The target was the Fusarium sambucinum species complex protein listed as "Chromosome 4, complete genome".

Target sequence: MYTAPGILTLTGSNRMTLTFIIDDVHFTLTGNINPAMPPFKANQVILTYNNVHELSSTVSFEGQIGPNNFKLNLENGVTAEGYLDFPISPASRISGSGTWSQN

Starting nanobody (VHH) sequence, numbered sequentially along the chain: EVQLVESGGGVVQPGGSLRLSCAASGFPSPPRLLYWYRQAAGIERELIASINSRGRPLYVDSVKGRFTISRDNSENTMYLQMNSLRAEDTGLYYCAAMGWDTVEDRPKLYWGQGTLVTVSS

Predicted structure:
């Protein structure tokens, strides 16, 4: 089991981007959430994964955003969690899908 | 010039404690995100804890309850209090700071040189 630091940004009403740094490579998950939410950020995120190959392709996820923190569970067992930069009330349960890319 | 300098490593028996320090200098403002990593021989460097500018910590499960990360922004210093140490905690401990790479326009980690912790029976 491995961990990596990252950030999360939700822009517009539903576009979510997570970026993680692993051995100086950026692994980015870009996707959409449902239901829509006001924009938010989390600058203190930890990704937990068992194999770097899990950070590829298109995956679905579900999770909870708010009030002070968030957690996402990807269908392949990868998780991302951290603190929101600003609280969101009420908390919202969300789902969605996204695609990994590397740079 | 940006620098991160770790200190406080040493040899300790299982069940013992150590306190590591990371002094940051040369940053235009205190780093918002600071991290502790560790690296055992033959293994990739792993993130173990983070702390934000307001002092809010996050820990990985393997150290939760045993290690405490903290920071003193007035001294630009981060600490790691390690209690109940085990042989598997042996390794080189690095501090890191999240900055921004203006050329690549993306986040970047800045690293210290590490301090060695040996837990031996």

All structures and binding outcomes described here were computational predictions, and none was measured.

## Step 1: N52G

Asn52, in CDR2 of the binder, lay against target Gln44 and hydrogen-bonded to it. With N52G, predicted affinity increased over the starting design, and the variant became the reference. Gly52 hardly contacted Gln44, but binder Arg56 gained a hydrogen bond to the backbone of target Leu84. Removing the side chain may have let CDR2 settle more favorably against the target.

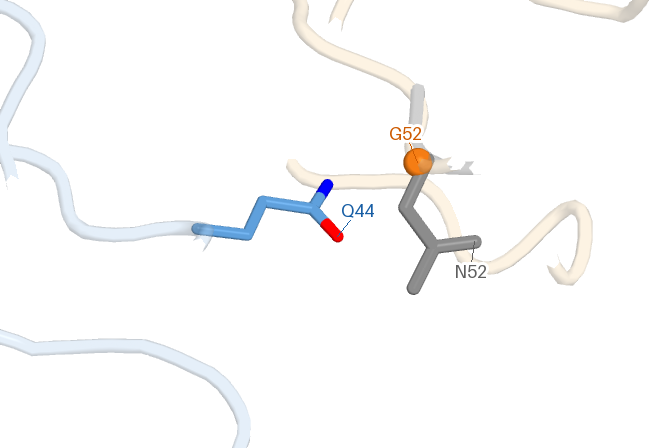
N52G beside target Gln44, with the old side chain in gray, the new residue in orange and target residues in blue. Throughout, dashed lines are the polar contacts of just the one model drawn; some don't hold up in repeat predictions, and the text doesn't count them.

## Step 2: I51T, G52N and P57L

I51T and G52N changed CDR2 residues that only grazed target Gln44, while P57L replaced a proline with a backbone hydrogen bond to target Tyr83. Predicted affinity decreased sharply, and the reference was retained. No reliable binding pose was obtained. Restoring Asn52 undid the previous gain and probably contributed, but the three effects could not be separated.

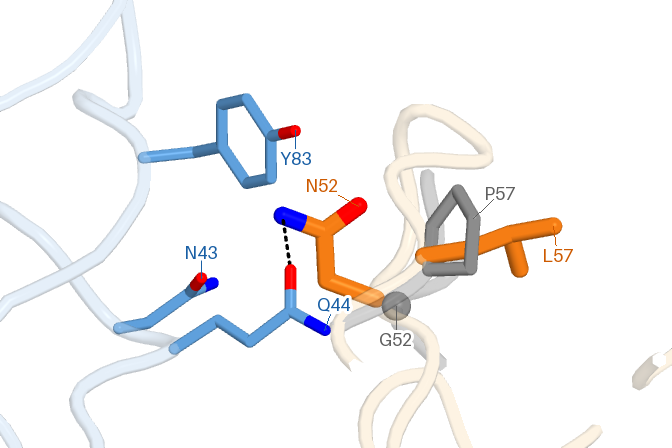
P57L and G52N with target Asn43, Gln44 and Tyr83.

## Step 3: Y35V

Y35V shortened a CDR1 residue whose ring rested on target Pro5. The predicted effect was negative, and the variant was set aside. Val35 scarcely reached Pro5, and binder Leu33 and Leu47 lost contact with target Asn43 and Ala4, respectively. The lost packing apparently outweighed several gains: a salt bridge from binder Arg32 to target Asp85, a backbone hydrogen bond between binder Gly52 and target Gln44, and contact between binder Met98 and Pro5.

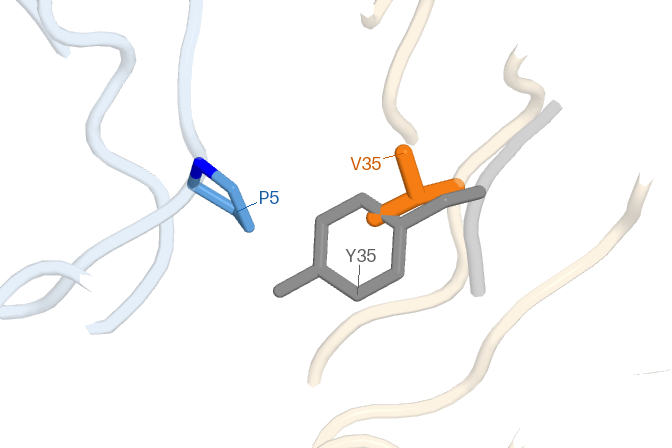
Y35V next to target Pro5.

## Step 4: R54F, R56P and M98G

R54F and R56P replaced CDR2 arginines that hydrogen-bonded to the target backbone at Asp85 and Leu84, respectively; Arg56 also contacted target Tyr83 and made a backbone hydrogen bond to target Gln44. In CDR3, M98G removed a side chain lying on target Ile21. The combination was expected to reduce affinity greatly and was discarded. The complex could not be modelled with confidence. Proline, which lacks an amide hydrogen and restricts the backbone, may have distorted CDR2, while glycine offered no substitute for methionine's nonpolar surface.

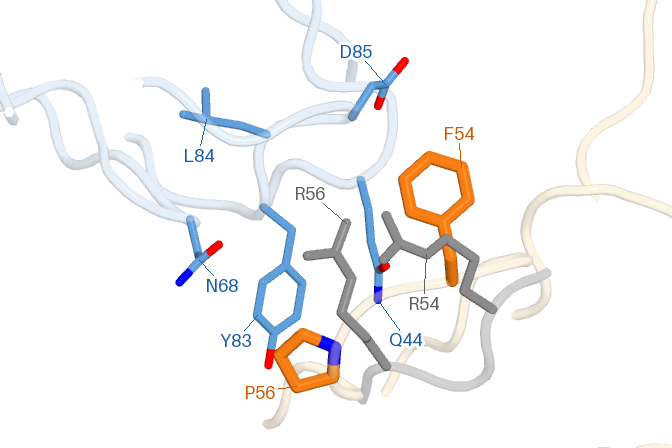
R56P and R54F, overlaid on the reference pose, with target Gln44, Asn68, Tyr83, Leu84 and Asp85.

## Step 5: R54N

R54N alone replaced the CDR2 arginine bonded to the backbone of target Asp85. Predicted affinity was essentially unchanged, so the reference kept Arg54. Asn54 made no persistent target contact, suggesting that the arginine's hydrogen bond contributed little in this background.

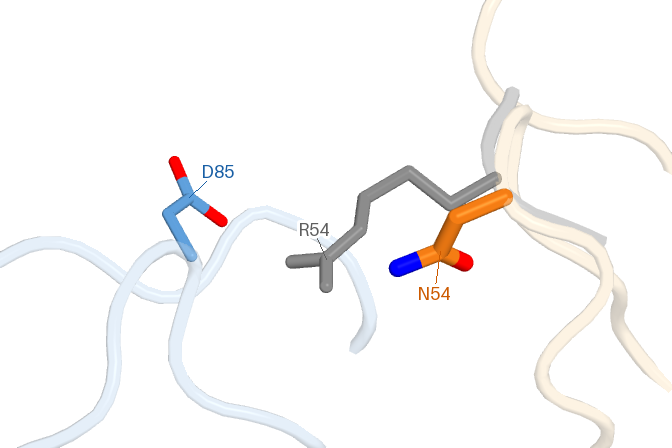
R54N near target Asp85.

## Step 6: L58W

Leu58 in CDR2 was nestled against target Gln44, Ile46 and Tyr83. L58W had a strongly negative predicted effect and was not adopted. The variant could not be placed reliably on the target. The bulky, rigid indole probably did not fit the space that leucine occupied among these three strand residues.

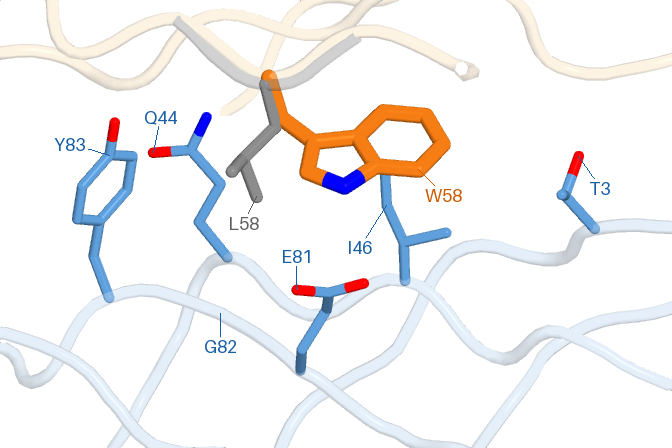
L58W, overlaid on the reference pose, with target Thr3, Gln44, Ile46, Glu81, Gly82 and Tyr83.

## Step 7: R32E

R32E reversed the charge of a CDR1 residue in marginal contact with target Asn43. The mutation was expected to enhance affinity and joined N52G in the reference. Glu32 touched Asn43 just as lightly, so the contacts did not explain the gain.

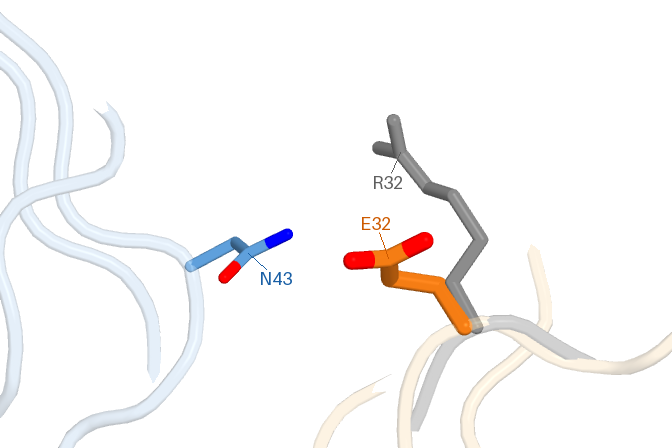
R32E beside target Asn43.

## Step 8: L58D

L58D put an acidic residue in place of the CDR2 leucine that contacted target Gln44, Ile46 and Tyr83. A large decrease in predicted affinity followed, and Leu58 was retained. No dependable pose emerged. A short, charged side chain would be costly to bury against isoleucine and tyrosine, and nearby target Glu81 might repel it. Together with L58W, this suggested that both size and nonpolar character mattered here.

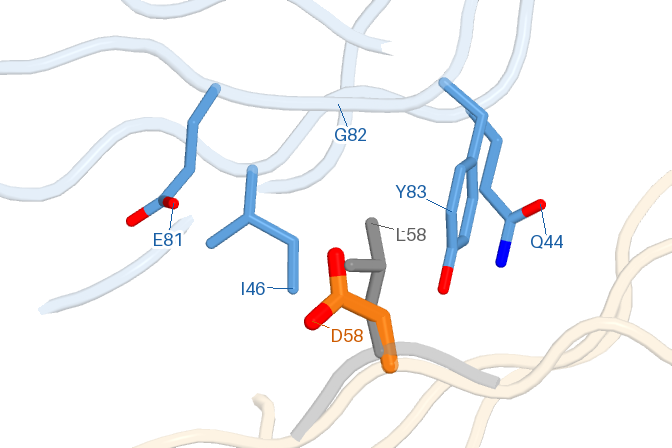
L58D, overlaid on the reference pose, with target Gln44, Ile46, Glu81, Gly82 and Tyr83.

## Step 9: E32F, P57A and G99S

E32F, P57A and G99S altered one residue in each CDR. Glu32 had brushed target Asn43, Pro57 had a backbone hydrogen bond to target Tyr83, and Gly99 had no lasting contact. The predicted effect was strongly negative, leaving the reference unchanged. Phe32 packed against Asn43, Ala57 kept the backbone bond, and Ser99 remained unengaged, while binder Met98 shifted from target Ile21 to Pro5. Losing Ile21 may have mattered, but these modest changes did not readily account for so large a decrease.

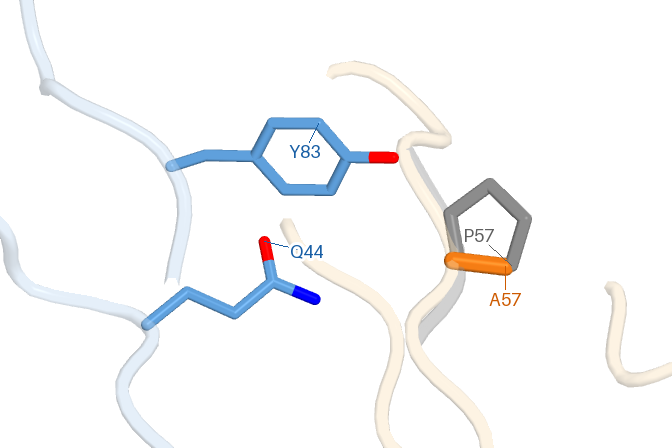
P57A with target Gln44 and Tyr83.

## Step 10: I51S, G52N and R56F

Within CDR2, I51S and G52N changed two residues at the edge of target Gln44, and R56F replaced the arginine that engaged target Gln44, Tyr83 and Leu84. Predicted affinity decreased, and the variant was dropped. Ser51 stayed peripheral, and Asn52 recovered its hydrogen bond and packing with Gln44. Phe56 preserved the Gln44 backbone bond and the Tyr83 contact but lost the bond to Leu84. Given step 1, the return of Asn52 was a plausible cause, although it was not isolated here.

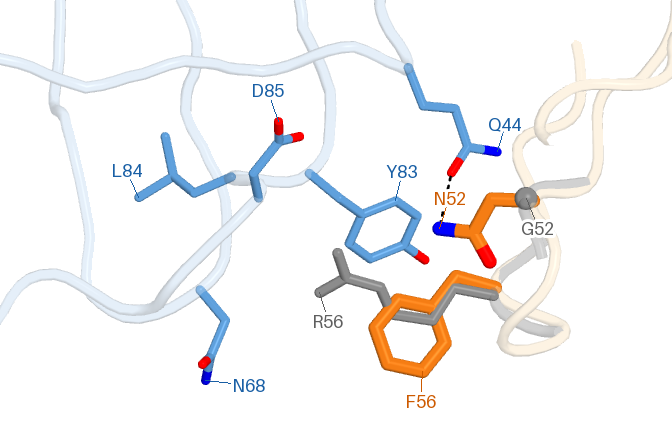
R56F and G52N with target Gln44, Asn68, Tyr83, Leu84 and Asp85.

## Step 11: E32T, L58M and R106T

E32T changed the CDR1 glutamate near target Asn43, L58M the CDR2 leucine on target Gln44, Ile46 and Tyr83, and R106T a CDR3 arginine lying against target His26. Together they were expected to reduce affinity substantially, and none was kept. Thr32 had no stable contact, and Thr106 barely reached His26. Met58 retained leucine's partners and extended to target Glu81 and Gly82, so a broader footprint did not ensure a better prediction. Weaker His26 packing, loss of Glu32 or methionine's flexibility could each have contributed.

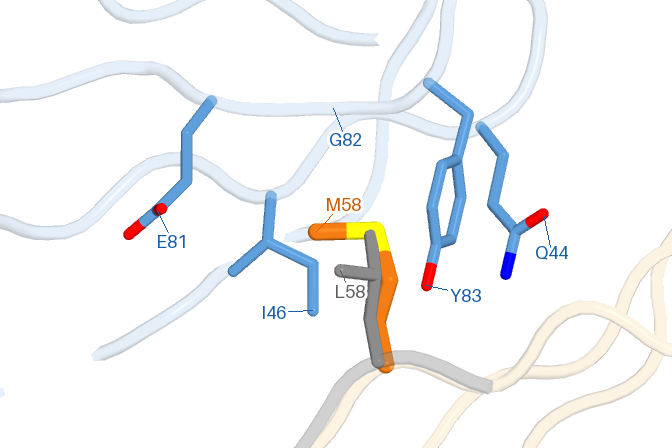
L58M among target Gln44, Ile46, Glu81, Gly82 and Tyr83.

## Step 12: L33F, L58M and L109Y

L33F, L58M and L109Y replaced a leucine in each CDR. On the target, Leu33 had contacted Asn43 and Gln44, Leu58 had contacted Gln44, Ile46 and Tyr83, and Leu109 had contacted Ile21. Predicted affinity decreased markedly, and the reference stood. The pose was too uncertain for contacts to be assigned. The two aromatic rings may have crowded the interface, although L58M, shared with the previous step, was also a candidate.

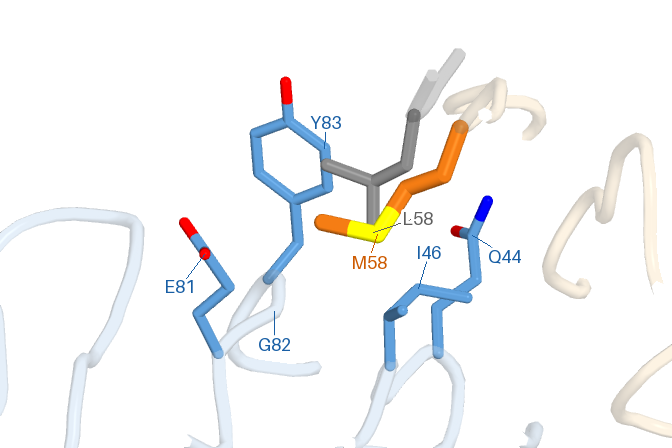
L58M in this combination, with target Gln44, Ile46, Glu81, Gly82 and Tyr83.

## Step 13: E32F, L33Q and Y35V

E32F, L33Q and Y35V all fell in CDR1, where Glu32 had skimmed target Asn43, Leu33 had lain against target Asn43 and Gln44, and Tyr35 had covered target Pro5. The predicted effect was positive, and all three entered the reference.

Phe32 packed against target Ile7 and Asn43. Gln33 kept the Gln44 contact and hydrogen-bonded to the target backbone at Gly6 and Asn43, which a leucine side chain cannot do. Val35 again made little contact with Pro5, and binder Leu47 lost target Ala4, but binder Met98 added Pro5 and Gly6, and binder Gly52 gained a backbone hydrogen bond to Gln44. Because Y35V alone had been unfavorable, the gain probably depended on Phe32, Gln33 or their interplay with the smaller valine.

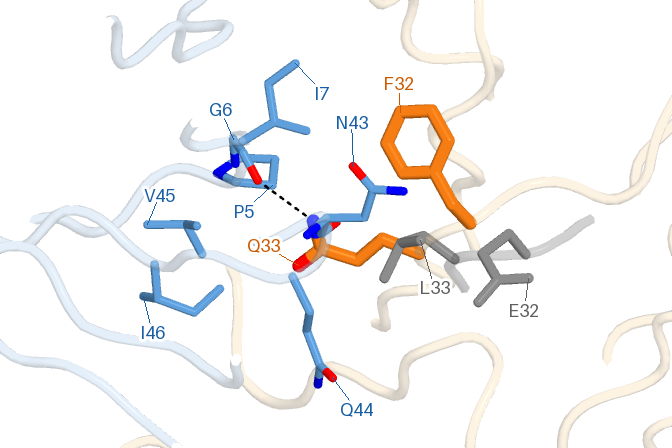
L33Q and E32F with target Pro5, Gly6, Ile7 and Asn43 through Ile46.

## Step 14: G52A

G52A added a methyl group to the CDR2 glycine that now made a backbone hydrogen bond to target Gln44. Predicted affinity decreased steeply, and Gly52 stayed. Ala52 touched Gln44 but lost that bond, and the hydrogen bonds from binder Arg56 to target Leu84 and from binder Pro57 to target Tyr83 also disappeared. Consistent with the asparagine variants, even a small side chain seemed to hinder the close approach of CDR2.

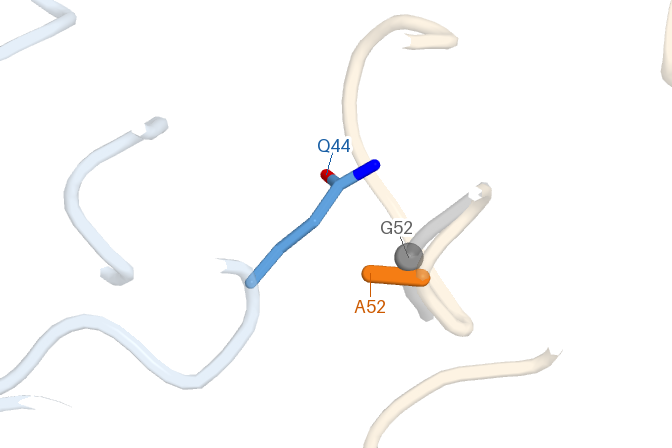
G52A beside target Gln44.

## Step 15: R106V

Arg106 in CDR3 rested on target His26 and, in this reference, hydrogen-bonded to target Asn103. The predicted effect of R106V was about neutral, and it was not carried forward. Val106 lost the hydrogen bond but maintained contact with His26, against which binder Pro107 now also packed. Nonpolar contact with the histidine therefore appeared sufficient without a positive charge.

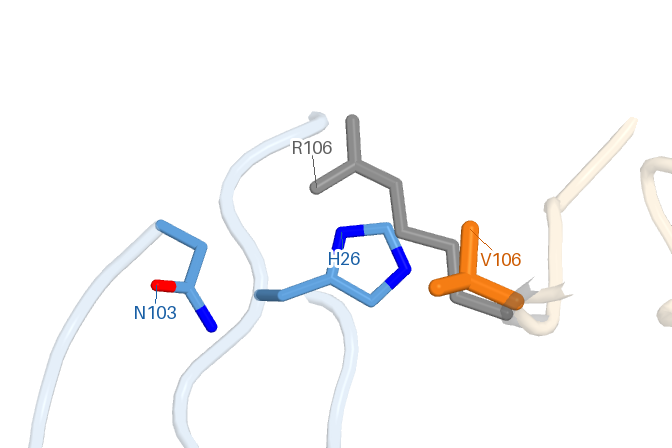
R106V with target His26 and Asn103.

## Step 16: L34M

L34M changed a CDR1 residue with no consistent target contact. Predicted affinity remained about the same, and the reference kept Leu34. Met34 likewise stayed out of the interface, which probably explained why this conservative exchange was tolerated.

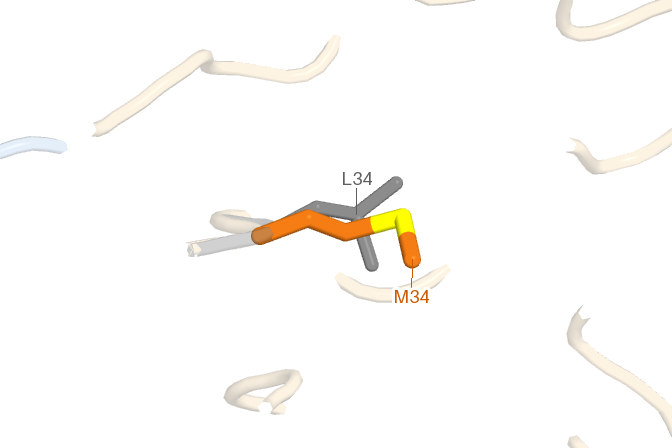
L34M, with no target residue near enough to be drawn.

## Step 17: R56F, P57A and G99S

R56F and P57A in CDR2 were combined with G99S in CDR3. Arg56 had hydrogen-bonded to target Gln44 and Leu84 and lain against target Tyr83, Pro57 had a backbone bond to Tyr83, and Gly99 had no regular partner. The set was expected to enhance affinity, and the variant became the reference.

Phe56 kept the Gln44 backbone bond and the Tyr83 packing, Ala57 only grazed those residues, and Ser99 made no sustained contact. Binder Arg54 moved its hydrogen bond from the backbone of target Asp85 to that of Leu84 and packed along target Asp85 and Pro87. An aromatic ring on Tyr83, with Arg54 taking over the Leu84 bond, may have produced the gain, but no mutation was isolated. All three had appeared in unfavorable combinations in steps 9 and 10, suggesting a dependence on the surrounding sequence.

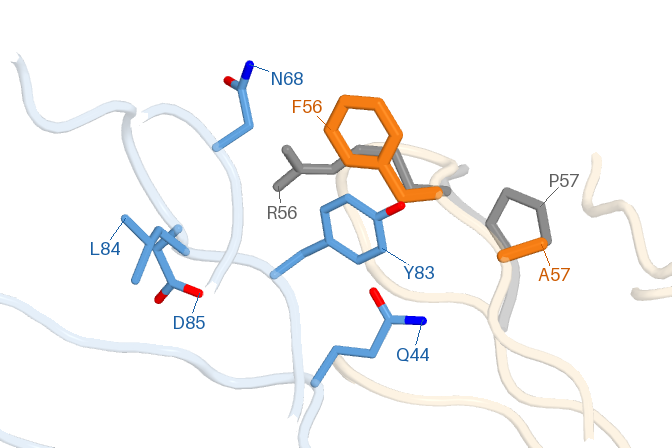
R56F and P57A with target Gln44, Asn68, Tyr83, Leu84 and Asp85.

## Step 18: S50R, M98L and R106N

S50R replaced a CDR2 serine that hydrogen-bonded to target Gln44 through both backbone and side chain and touched target Ile46. In CDR3, M98L changed the residue spanning target Pro5, Gly6 and Ile21, and R106N the one engaging target His26 and Asn103. The predicted effect was strongly negative, and the set was rejected. Arg50 kept only Ile46, Leu98 lost Ile21, and Asn106 scarcely met His26. Binder Leu47 also lost its contacts with target Thr3 and Ile46, and binder Gly52 its bond to Gln44. The long arginine may have displaced this closely fitted region, with weaker CDR3 packing adding to the loss.

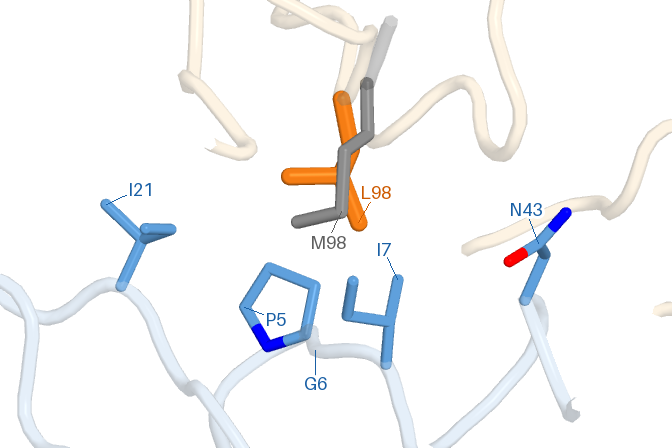
M98L with target Pro5, Gly6, Ile7, Ile21 and Asn43.

## Final design and target preferences

The best design was the reference from step 17, carrying R32F, L33Q, Y35V, N52G, R56F, P57A and G99S. Its predicted affinity was far higher than that of the starting nanobody, and its interface was modelled with confidence.

Final sequence: EVQLVESGGGVVQPGGSLRLSCAASGFPSPPFQLVWYRQAAGIERELIASIGSRGFALYVDSVKGRFTISRDNSENTMYLQMNSLRAEDTGLYYCAAMSWDTVEDRPKLYWGQGTLVTVSS

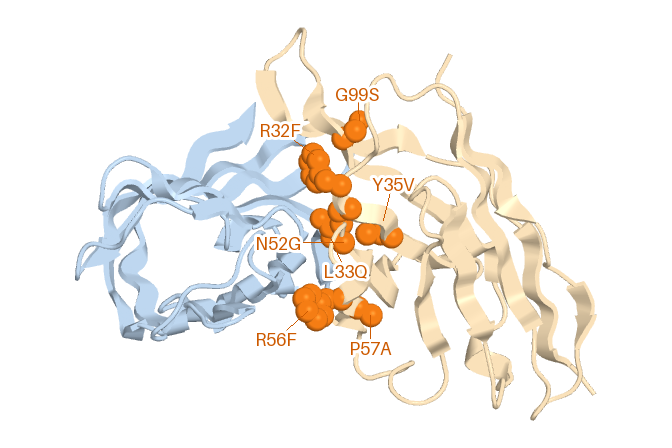
The whole final complex, with the target in pale blue, the binder in pale orange and side chains that differ from the start as orange spheres.

The predictions favored a CDR2 fitted closely against target Gln44, Ile46 and Tyr83. Single mutations gave the clearest support to glycine at binder position 52 and leucine at 58. Evidence from combinations pointed to a small hydrogen-bonding residue at 50 and allowed phenylalanine at 56, with binder Arg54 reaching the target backbone at Leu84.

Along target Thr3 to Ile7 and at Ile21, the favored design supplied mostly nonpolar packing from binder Phe32, Leu47, Met98, Trp100, Pro107 and Leu109, while binder Gln33 bonded to the target backbone. At target His26, either arginine or valine served at binder position 106.

The predictions argued against alanine or asparagine at binder position 52, tryptophan or aspartate at 58, and Val35 without the accompanying CDR1 mutations. Less directly, they disfavored proline at 56, a bulky residue at 50, and combinations that cost position 98 its contact with target Ile21.